Mutating an antibody Fv against a BrnT family toxin

A tryptophan on a helix marks one side of this site on a BrnT family toxin from the Terrabacteria group. Beside it, strands and loops mix aromatic and aliphatic side chains with arginines and aspartates. The binder is an antibody Fv. Every structure and binding effect described here is computed, not measured.

Target: MRVDELIWDDWNEEHIAKHGVSPEEVEDACQTKPVRARLVRDDTYALLGVTNGGRHLAVFLARRGKNIYYVVTARDMDVRERKSFGRR

Starting design: VH: EVQLVESGAEVKKPGASVKVSCKASGYTSDYSFMHWVRQAPGQRLEWMGWIIPADGRTKYSQKFQDRVTITRDTSASTAYMELSSLRSEDTAIYYCAREGGVADDDFDDDGDVYVWYWGQGTLVTVSS VL: QSALTQPASVSGSPGQSITISCTGTSSAGGKIKFVSWFQQHPGKAPKLMLYDNSKRASGVSSRFSGSKSGNTASLTISGLQAEDEADYYCSSLLNPFIWVFGGGTKLTVL

Backbone model:
Amino acid sequence: MRVDELIWDDWNEEHIAKHGVSPEEVEDACQTKPVRARLVRDDTYALLGVTNGGRHLAVFLARRGKNIYYVVTARDMDVRERKSFGRR
Amino acid sequence: EVQLVESGAEVKKPGASVKVSCKASGYTSDYSFMHWVRQAPGQRLEWMGWIIPADGRTKYSQKFQDRVTITRDTSASTAYMELSSLRSEDTAIYYCAREGGVADDDFDDDGDVYVWYWGQGTLVTVSS
Amino acid sequence: QSALTQPASVSGSPGQSITISCTGTSSAGGKIKFVSWFQQHPGKAPKLMLYDNSKRASGVSSRFSGSKSGNTASLTISGLQAEDEADYYCSSLLNPFIWVFGGGTKLTVL
């Protein structure tokens, strides 16, 4: 999965701040390999990524164009997501 | 397979309000966008607005923003569209639609899979 | 007033190719980036055929193709079949949050 642009607004920045997550951390996690997509439900997936500082994030994206996504929310990975991300 | 099932047809008088429901079934996410789109008889599709079920955030078309309210019930996987101050020109089929991406098995593709699922439509007739 | 302009109708014979245009108007800023196409048969909900100007939705025949040049997108149907007779709508985002549909094009297969 390739991310060329993340779309930010005041709402989604304030929303992820409730999880202690900054836009800079989300940008970092989406651009720093390894990055994995995981099927959340039949109609959505999360991007799982790790910041340069080692923070493991789950980032939920809505497609707005080719490789262009709106950040719906972002939070730390839960236990299942960290285990899944660590597997090859 | 996501399926969207809307509430039944409605007949309303001018000045009344209508509330149409849209229940999603299958393995659906709260992070996908739920849209409302209407179509008057023989006319074009009109986008009315969307909601993100996870947080309840909405955006509305400028045409409808003063009369439409889109809500959801997170426990029932159901979205609602309420249109107030009905006029005869509001006679239309009202669709809910779900905009999402569906992950494939291959994460190295040049893009995600883009999907739209549509409800069957709800006819709302406004007449005196 | 639609920000996306389509011809009201087009027609073709079985086996021919036809093209439906979708042009952004200057009043909408004139800057459409990514166009989607929906097919609608009478009495049915719309179906996504194409997105990102040219990418086919899952399960859509390769007879459907799309392109965009400047502010005009095109849907081309090759090998026209009777089942292709329907209304076709382009749609786009005016910005990341606001959707618009074109006025629709009735395709008749003669």

Binder residues carry H: for the heavy chain or L: for the light, and target residues have no prefix. Numbering is sequential along each chain. Each trial mutates the parent, the best design so far, which is replaced only when a variant improves on it.

1. The first trial puts aspartate in place of H:Arg98, a CDR-H3 residue that lies against Asp43 and forms a salt bridge with it. The variant is predicted to bind far worse. No reliable pose emerges, but the likely cause is that two repelling carboxylates replace a pair of opposite charges.

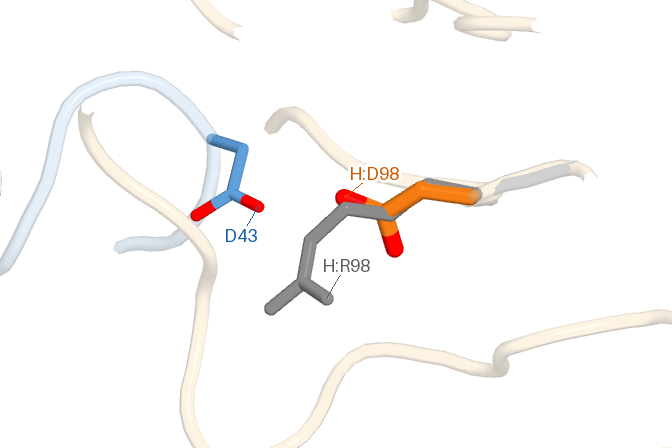
Aspartate in place of H:Arg98 near Asp43, overlaid on the parent's pose, with the old side chain gray, the new orange and target residues blue. Only one of the repeated predictions is pictured each time, with dashes for its possible hydrogen bonds; the text follows the consensus of the predictions, so the two can differ.

2. Phenylalanine goes in place of H:Arg57, aspartate in place of H:Tyr114 and valine in place of L:Leu93. The arginine, in CDR-H2, pairs with Asp9, touches Trp11 and hydrogen-bonds to Tyr70; the tyrosine meets Arg63 and the leucine Arg64. Against the parent, predicted binding is much weaker. The pose is uncertain, and lost polar bonds are only one possible cause.

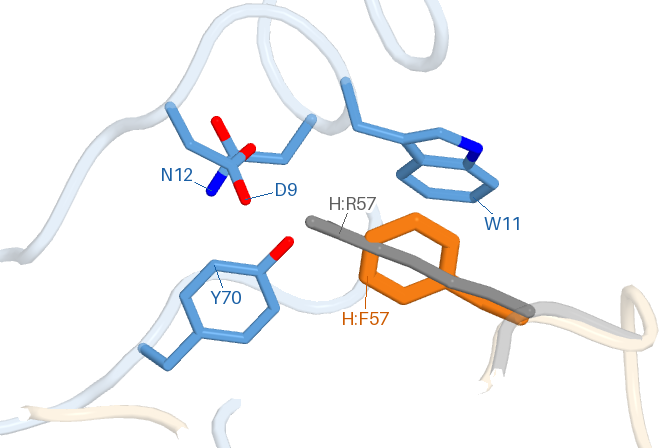
Phenylalanine in place of H:Arg57, overlaid on the parent's pose near Asp9, Trp11 and Tyr70.

3. This trial puts tyrosine in place of H:Ser32, proline in place of H:Arg98 and phenylalanine in place of H:Val102. The serine hydrogen-bonds to Asp43 and Thr44, the arginine pairs with Asp43, and the valine grazes Asp42 and Tyr45. With these mutations, predicted binding drops sharply. No dependable pose results; crowding by two new rings may compound the loss of the salt bridge.

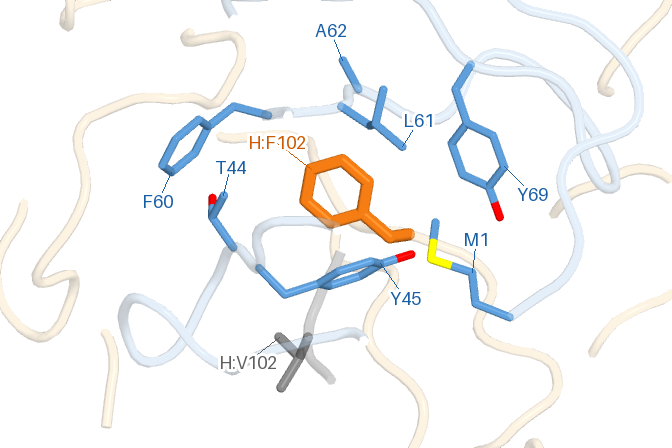
Phenylalanine in place of H:Val102, overlaid on the parent's pose near Thr44, Tyr45 and Phe60.

4. CDR-H3 takes threonine in place of H:Gly100, which brushes Asp43, and tryptophan in place of H:Phe107, which touches Ala37 and shares a backbone hydrogen bond with Met1. The variant is expected to bind far worse. It cannot be placed reliably, though either larger side chain might distort the loop.

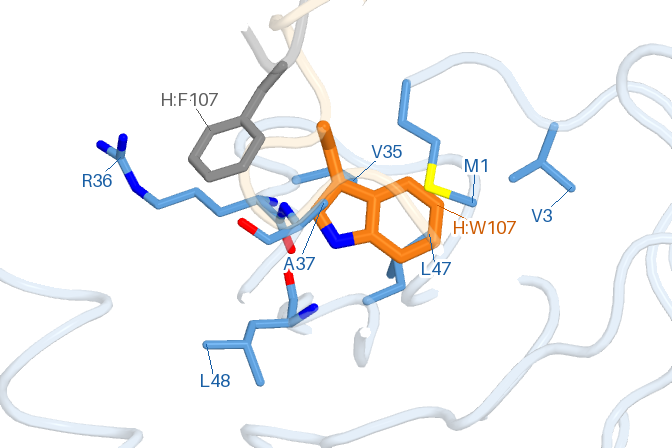
Tryptophan in place of H:Phe107, overlaid on the parent's pose near Met1 and Ala37.

5. CDR-L3 takes phenylalanine in place of L:Pro96, which rests on Ile7. Compared with the parent, the variant is predicted to bind more tightly, and it becomes the new parent. The phenylalanine keeps Ile7, reaches Arg64 and Ile68, and hydrogen-bonds through its backbone to Arg64, while L:Phe97 also gains Ile7. The broad ring probably covers more of this hydrophobic strand surface than proline can.

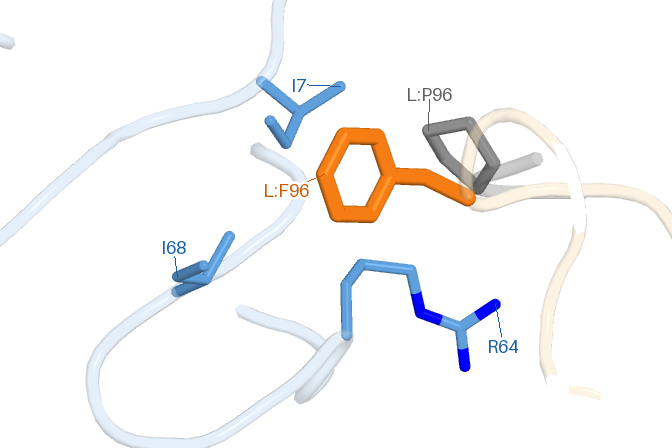
Phenylalanine in place of L:Pro96, with Ile7, Arg64 and Ile68.

6. Aspartate goes in place of H:Gly101, whose backbone bonds to that of Asp43, and asparagine in place of L:Tyr51, a framework residue against Arg63. With both changes, expected binding falls steeply. The pose is unresolved, but a carboxylate near Asp42 and Asp43 may be repelled, and losing the tyrosine ring may also cost packing.

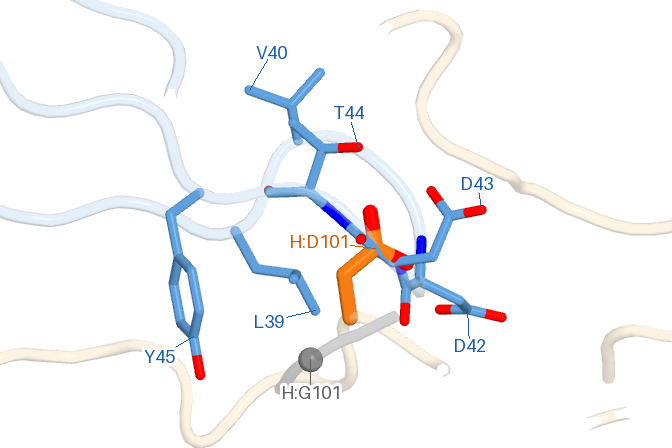
Aspartate in place of H:Gly101, overlaid on the parent's pose near Leu39, Asp42 and Asp43.

7. Isoleucine goes in place of the same H:Gly101, and leucine in place of L:Phe97, which touches Ile7 and Tyr70. The variant is predicted to bind better, and both mutations are carried forward. The isoleucine packs against Leu39, Asp43 and Tyr45 and makes a backbone bond with Asp42, while the leucine keeps its predecessor's partners. Nearby, H:Ser32 trades hydrogen bonds for packing. Filling the space beside Leu39 and Tyr45 plausibly helps, although the two mutations are not tested separately.

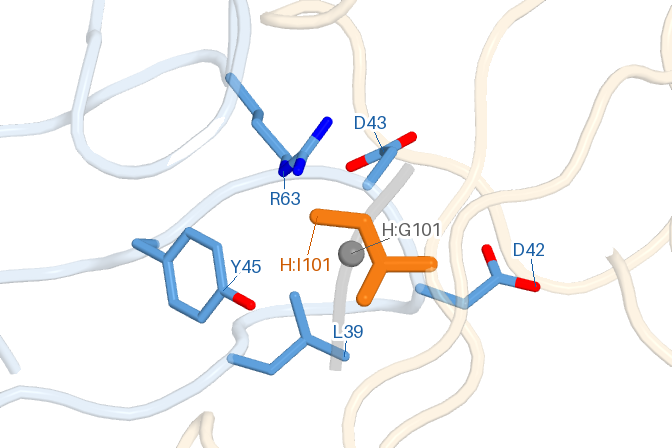
Isoleucine in place of H:Gly101, with Leu39, Asp42, Asp43 and Tyr45.

8. This trial puts glycine in place of H:Ser29, aspartate in place of H:Phe107 and lysine in place of H:Val113. The serine touches Arg41 and hydrogen-bonds to Asp43 and Thr44; the phenylalanine now only grazes Ala37, and the valine has no lasting contact. Against the parent, modelled binding is tighter, so all three are kept. The glycine bonds to the Arg41 backbone, H:Asp30 pairs with Arg41, H:Tyr31 packs against it, and H:Thr28 bonds to Asp42. Glycine may let CDR-H1 settle against this charged loop, but the two new charges, though lacking steady target contacts, could help indirectly.

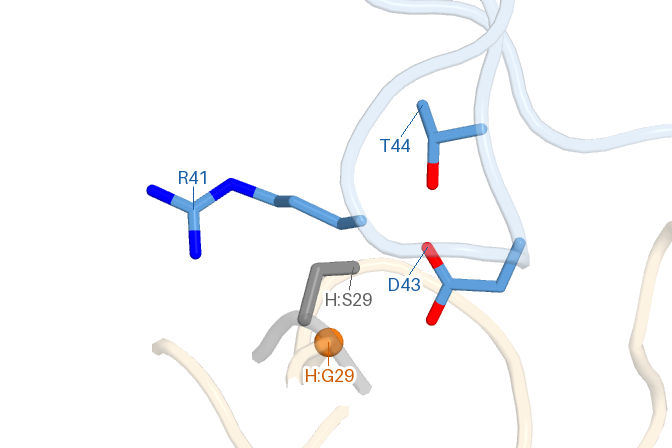
Glycine in place of H:Ser29, with Arg41, Asp43 and Thr44.

9. Methionine goes in place of H:Phe33, which covers Ala62, Arg64 and Tyr70, and glutamine in place of L:Asp52, which pairs with Arg63 and bonds to the Lys66 backbone. With these mutations, computed binding goes far down. No trustworthy pose is found. Losing either the flat ring or the negative charge facing two basic residues could be responsible.

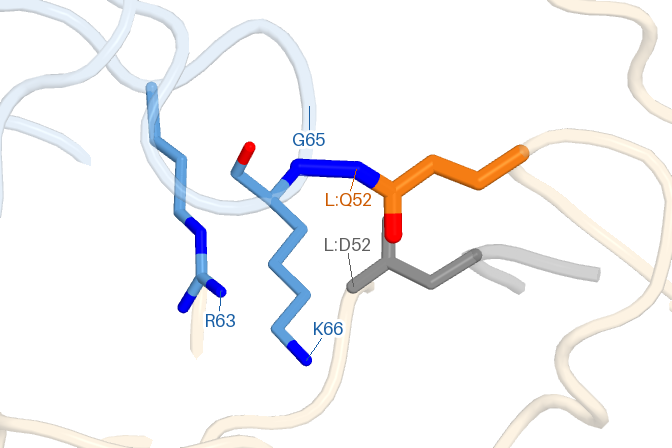
Glutamine in place of L:Asp52, with Arg63, Gly65 and Lys66.

10. Isoleucine goes in place of each of H:Arg57, L:Phe34 and L:Leu97. The arginine now packs against Trp11 and Val72 and hydrogen-bonds to Tyr70 and the Val72 backbone. The phenylalanine covers Gly65 and Lys66, and the leucine Ile7 and Tyr70. The variant is predicted to bind far worse. H:Ile57 touches Trp11 and Tyr70 without hydrogen bonds, L:Ile34 loses steady contact, and L:Ile97 keeps only Ile7. Any of these losses may contribute.

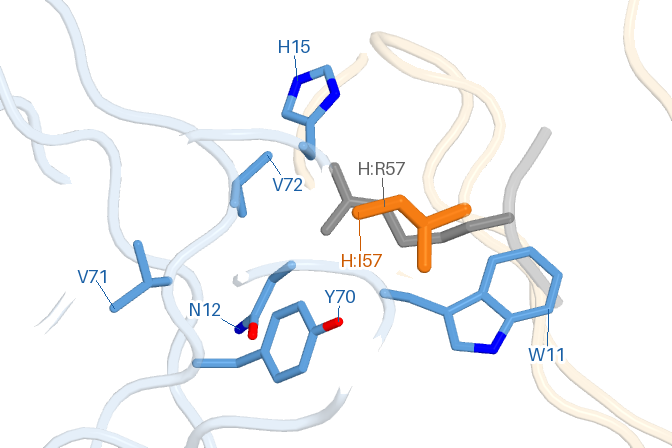
Isoleucine in place of H:Arg57, with Trp11, Tyr70 and Val72.

11. This trial puts glycine in place of H:Ile101, methionine in place of L:Leu93 and proline in place of L:Phe96. The isoleucine lies against Leu39, Asp43 and Tyr45; both light-chain residues touch Arg64, and the phenylalanine also Ile7 and Ile68. Relative to the parent, expected binding is much weaker. The pose shifts, glycine retains only a backbone bond, and proline no longer reaches Ile68, while methionine still meets Arg64. Thinner packing at two separate patches is the likely cause.

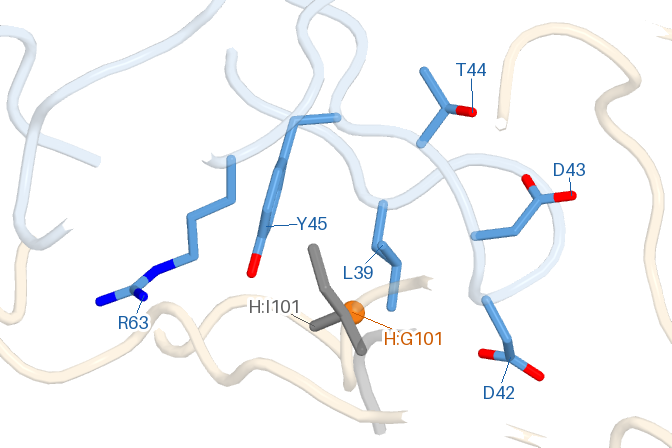
Glycine in place of H:Ile101, with Leu39, Asp42, Asp43 and Tyr45.

12. Tyrosine goes in place of H:Phe33, which sits on Ala62, Arg64 and Tyr70, and isoleucine in place of L:Leu93, also against Arg64. With this pair, predicted binding falls sharply. There is no reliable pose to explain why, but the space around Arg64 may not accept an added hydroxyl or a shifted branch.

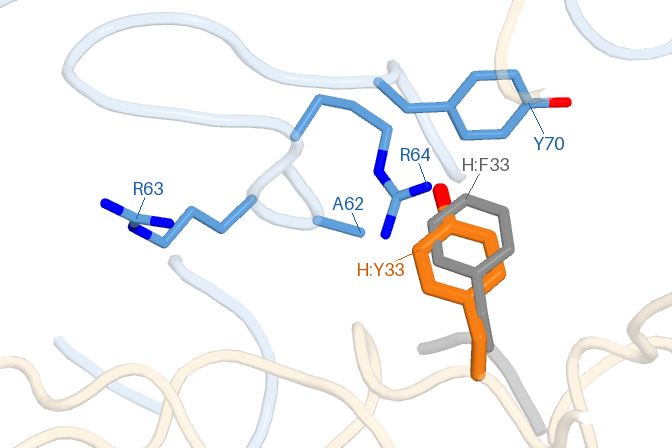
Tyrosine in place of H:Phe33, overlaid on the parent's pose near Ala62, Arg64 and Tyr70.

13. Threonine goes in place of H:Arg57 (against Trp11, Tyr70 and Val72), alanine in place of H:Ile101 (against Leu39, Asp43 and Tyr45) and tryptophan in place of L:Phe34 (against Gly65 and Lys66). The variant is expected to bind far worse. Threonine keeps only Trp11 and alanine only Leu39, whereas tryptophan holds both partners and adds a bond to the Lys66 backbone. The two shortened side chains are therefore the likelier causes.

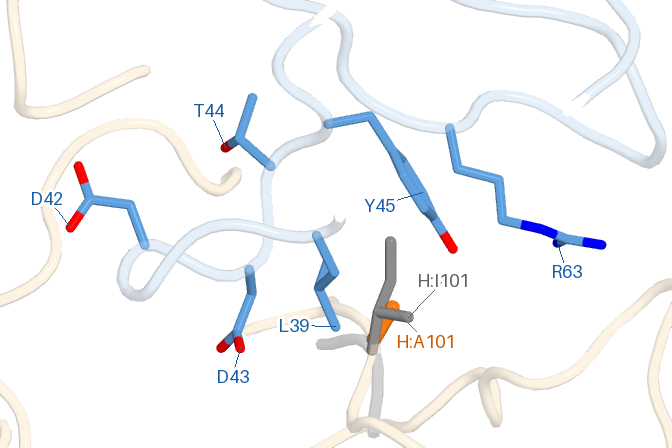
Alanine in place of H:Ile101, with Leu39, Asp43 and Tyr45.

14. Asparagine goes in place of H:Tyr31, which spans Arg41, Thr44, Phe60, Val72 and Thr73, and glycine in place of H:Ile101, beside Leu39, Asp43 and Tyr45. Against the parent, computed binding is weaker. Asparagine touches Val72 and bonds through its backbone to Asp43, while glycine keeps just the backbone bond to Asp42. Both give up packing, so they may share the cost.

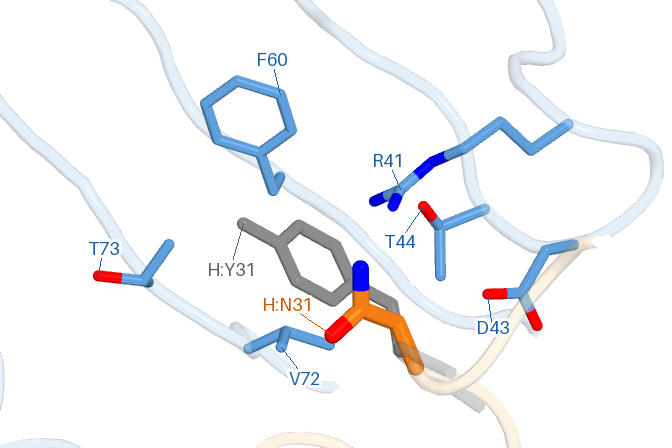
Asparagine in place of H:Tyr31, with Arg41, Phe60, Val72 and Thr73.

15. This trial puts valine in place of H:Asp55 (against Trp11), phenylalanine in place of L:Leu93 (against Arg64) and aspartate in place of L:Leu97 (against Ile7 and Tyr70). With all three, predicted binding stays about level, and the parent is retained. Valine reaches Trp11, His15 and Val72, and phenylalanine keeps Arg64, but aspartate merely brushes Arg64. Better hydrophobic packing on the helix may offset the contacts lost at L:97 and in CDR-H1.

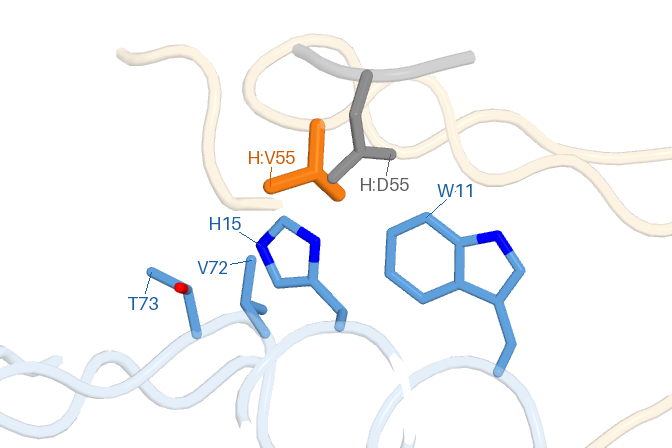
Valine in place of H:Asp55, with Trp11, His15 and Val72.

16. CDR-H3 takes glycine in place of H:Asp112, which touches and hydrogen-bonds to Tyr45. The variant is predicted to bind worse. Glycine scarcely reaches Tyr45, and CDR-H1 contacts with Arg41 and Asp42 also lapse. The carboxylate, a good partner for a tyrosine hydroxyl, probably helps hold CDR-H3 in position.

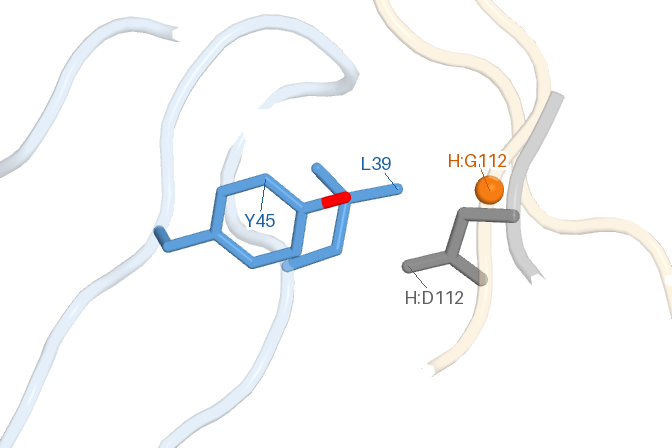
Glycine in place of H:Asp112, with Leu39 and Tyr45.

17. Proline goes in place of L:Phe96, which covers Ile7, Arg64 and Ile68. Compared with the parent, modelled binding is weaker. Proline touches only Ile7, and a new salt bridge from L:Lys33 to Glu5 does not make up the difference. This single reversal supports the inference from trial 5 that the ring's wider coverage matters.

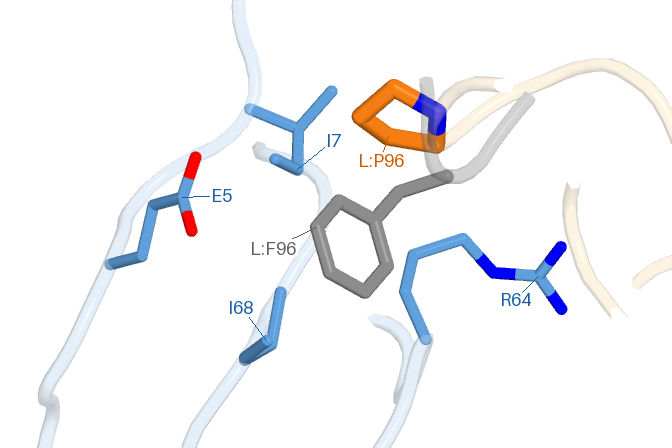
Proline in place of L:Phe96, with Glu5, Ile7, Arg64 and Ile68.

18. Serine goes in place of H:Arg57, which lies against Trp11 and Val72 and bonds to Tyr70 and the Val72 backbone. With this mutation alone, predicted binding drops steeply. Serine keeps only Trp11, the pose shifts, and CDR-H1 loses contacts with Arg41 and Asp42. Arginine seems to supply both reach and hydrogen-bond donors, a combination that serine, threonine, isoleucine and phenylalanine all lack.

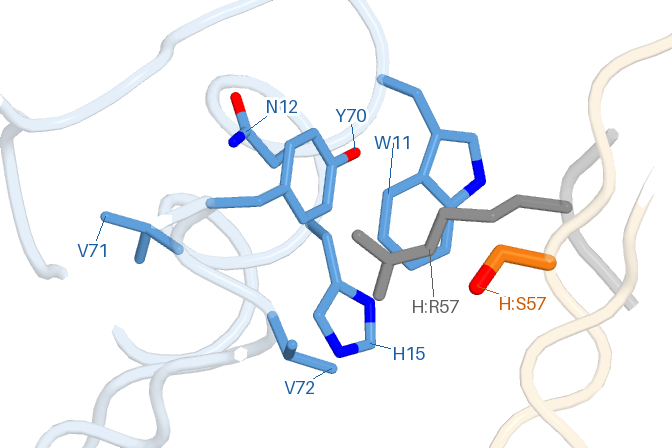
Serine in place of H:Arg57, with Trp11, Tyr70 and Val72.

The best design overall comes from trial 8 and carries H:Gly29, H:Ile101, H:Asp107, H:Lys113, L:Phe96 and L:Leu97. It is predicted to bind far better than the starting design, and its interface is modelled with confidence.

Final design: VH: EVQLVESGAEVKKPGASVKVSCKASGYTGDYSFMHWVRQAPGQRLEWMGWIIPADGRTKYSQKFQDRVTITRDTSASTAYMELSSLRSEDTAIYYCAREGIVADDDDDDDGDKYVWYWGQGTLVTVSS VL: QSALTQPASVSGSPGQSITISCTGTSSAGGKIKFVSWFQQHPGKAPKLMLYDNSKRASGVSSRFSGSKSGNTASLTISGLQAEDEADYYCSSLLNFLIWVFGGGTKLTVL

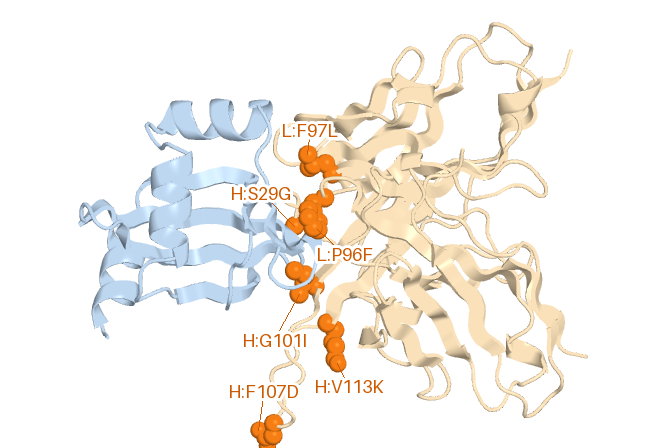
The whole final complex, with the target pale blue, the binder pale orange and side chains that differ from the start as orange spheres.

The predictions favor a binder that combines matched polar partners with hydrophobic cover of the target's strands. Single mutations give the clearest support for arginine at H:57 across Trp11, Tyr70 and Val72, arginine at H:98 opposite Asp43, aspartate at H:112 beside Tyr45, and phenylalanine at L:96 over Ile7, Arg64 and Ile68.

Combined mutations suggest, less firmly, isoleucine at H:101 against Leu39 and Tyr45, glycine at H:29, aromatic rings at H:31, H:33 and L:34, and an acid at L:52 facing Arg63. Positions H:55, L:93 and L:97 accept at least one joint change. The predictions argue against placing acids beside Asp43, shortening H:Arg57 or H:Ile101, and returning proline to L:96, and they call for caution with even conservative changes around Arg64.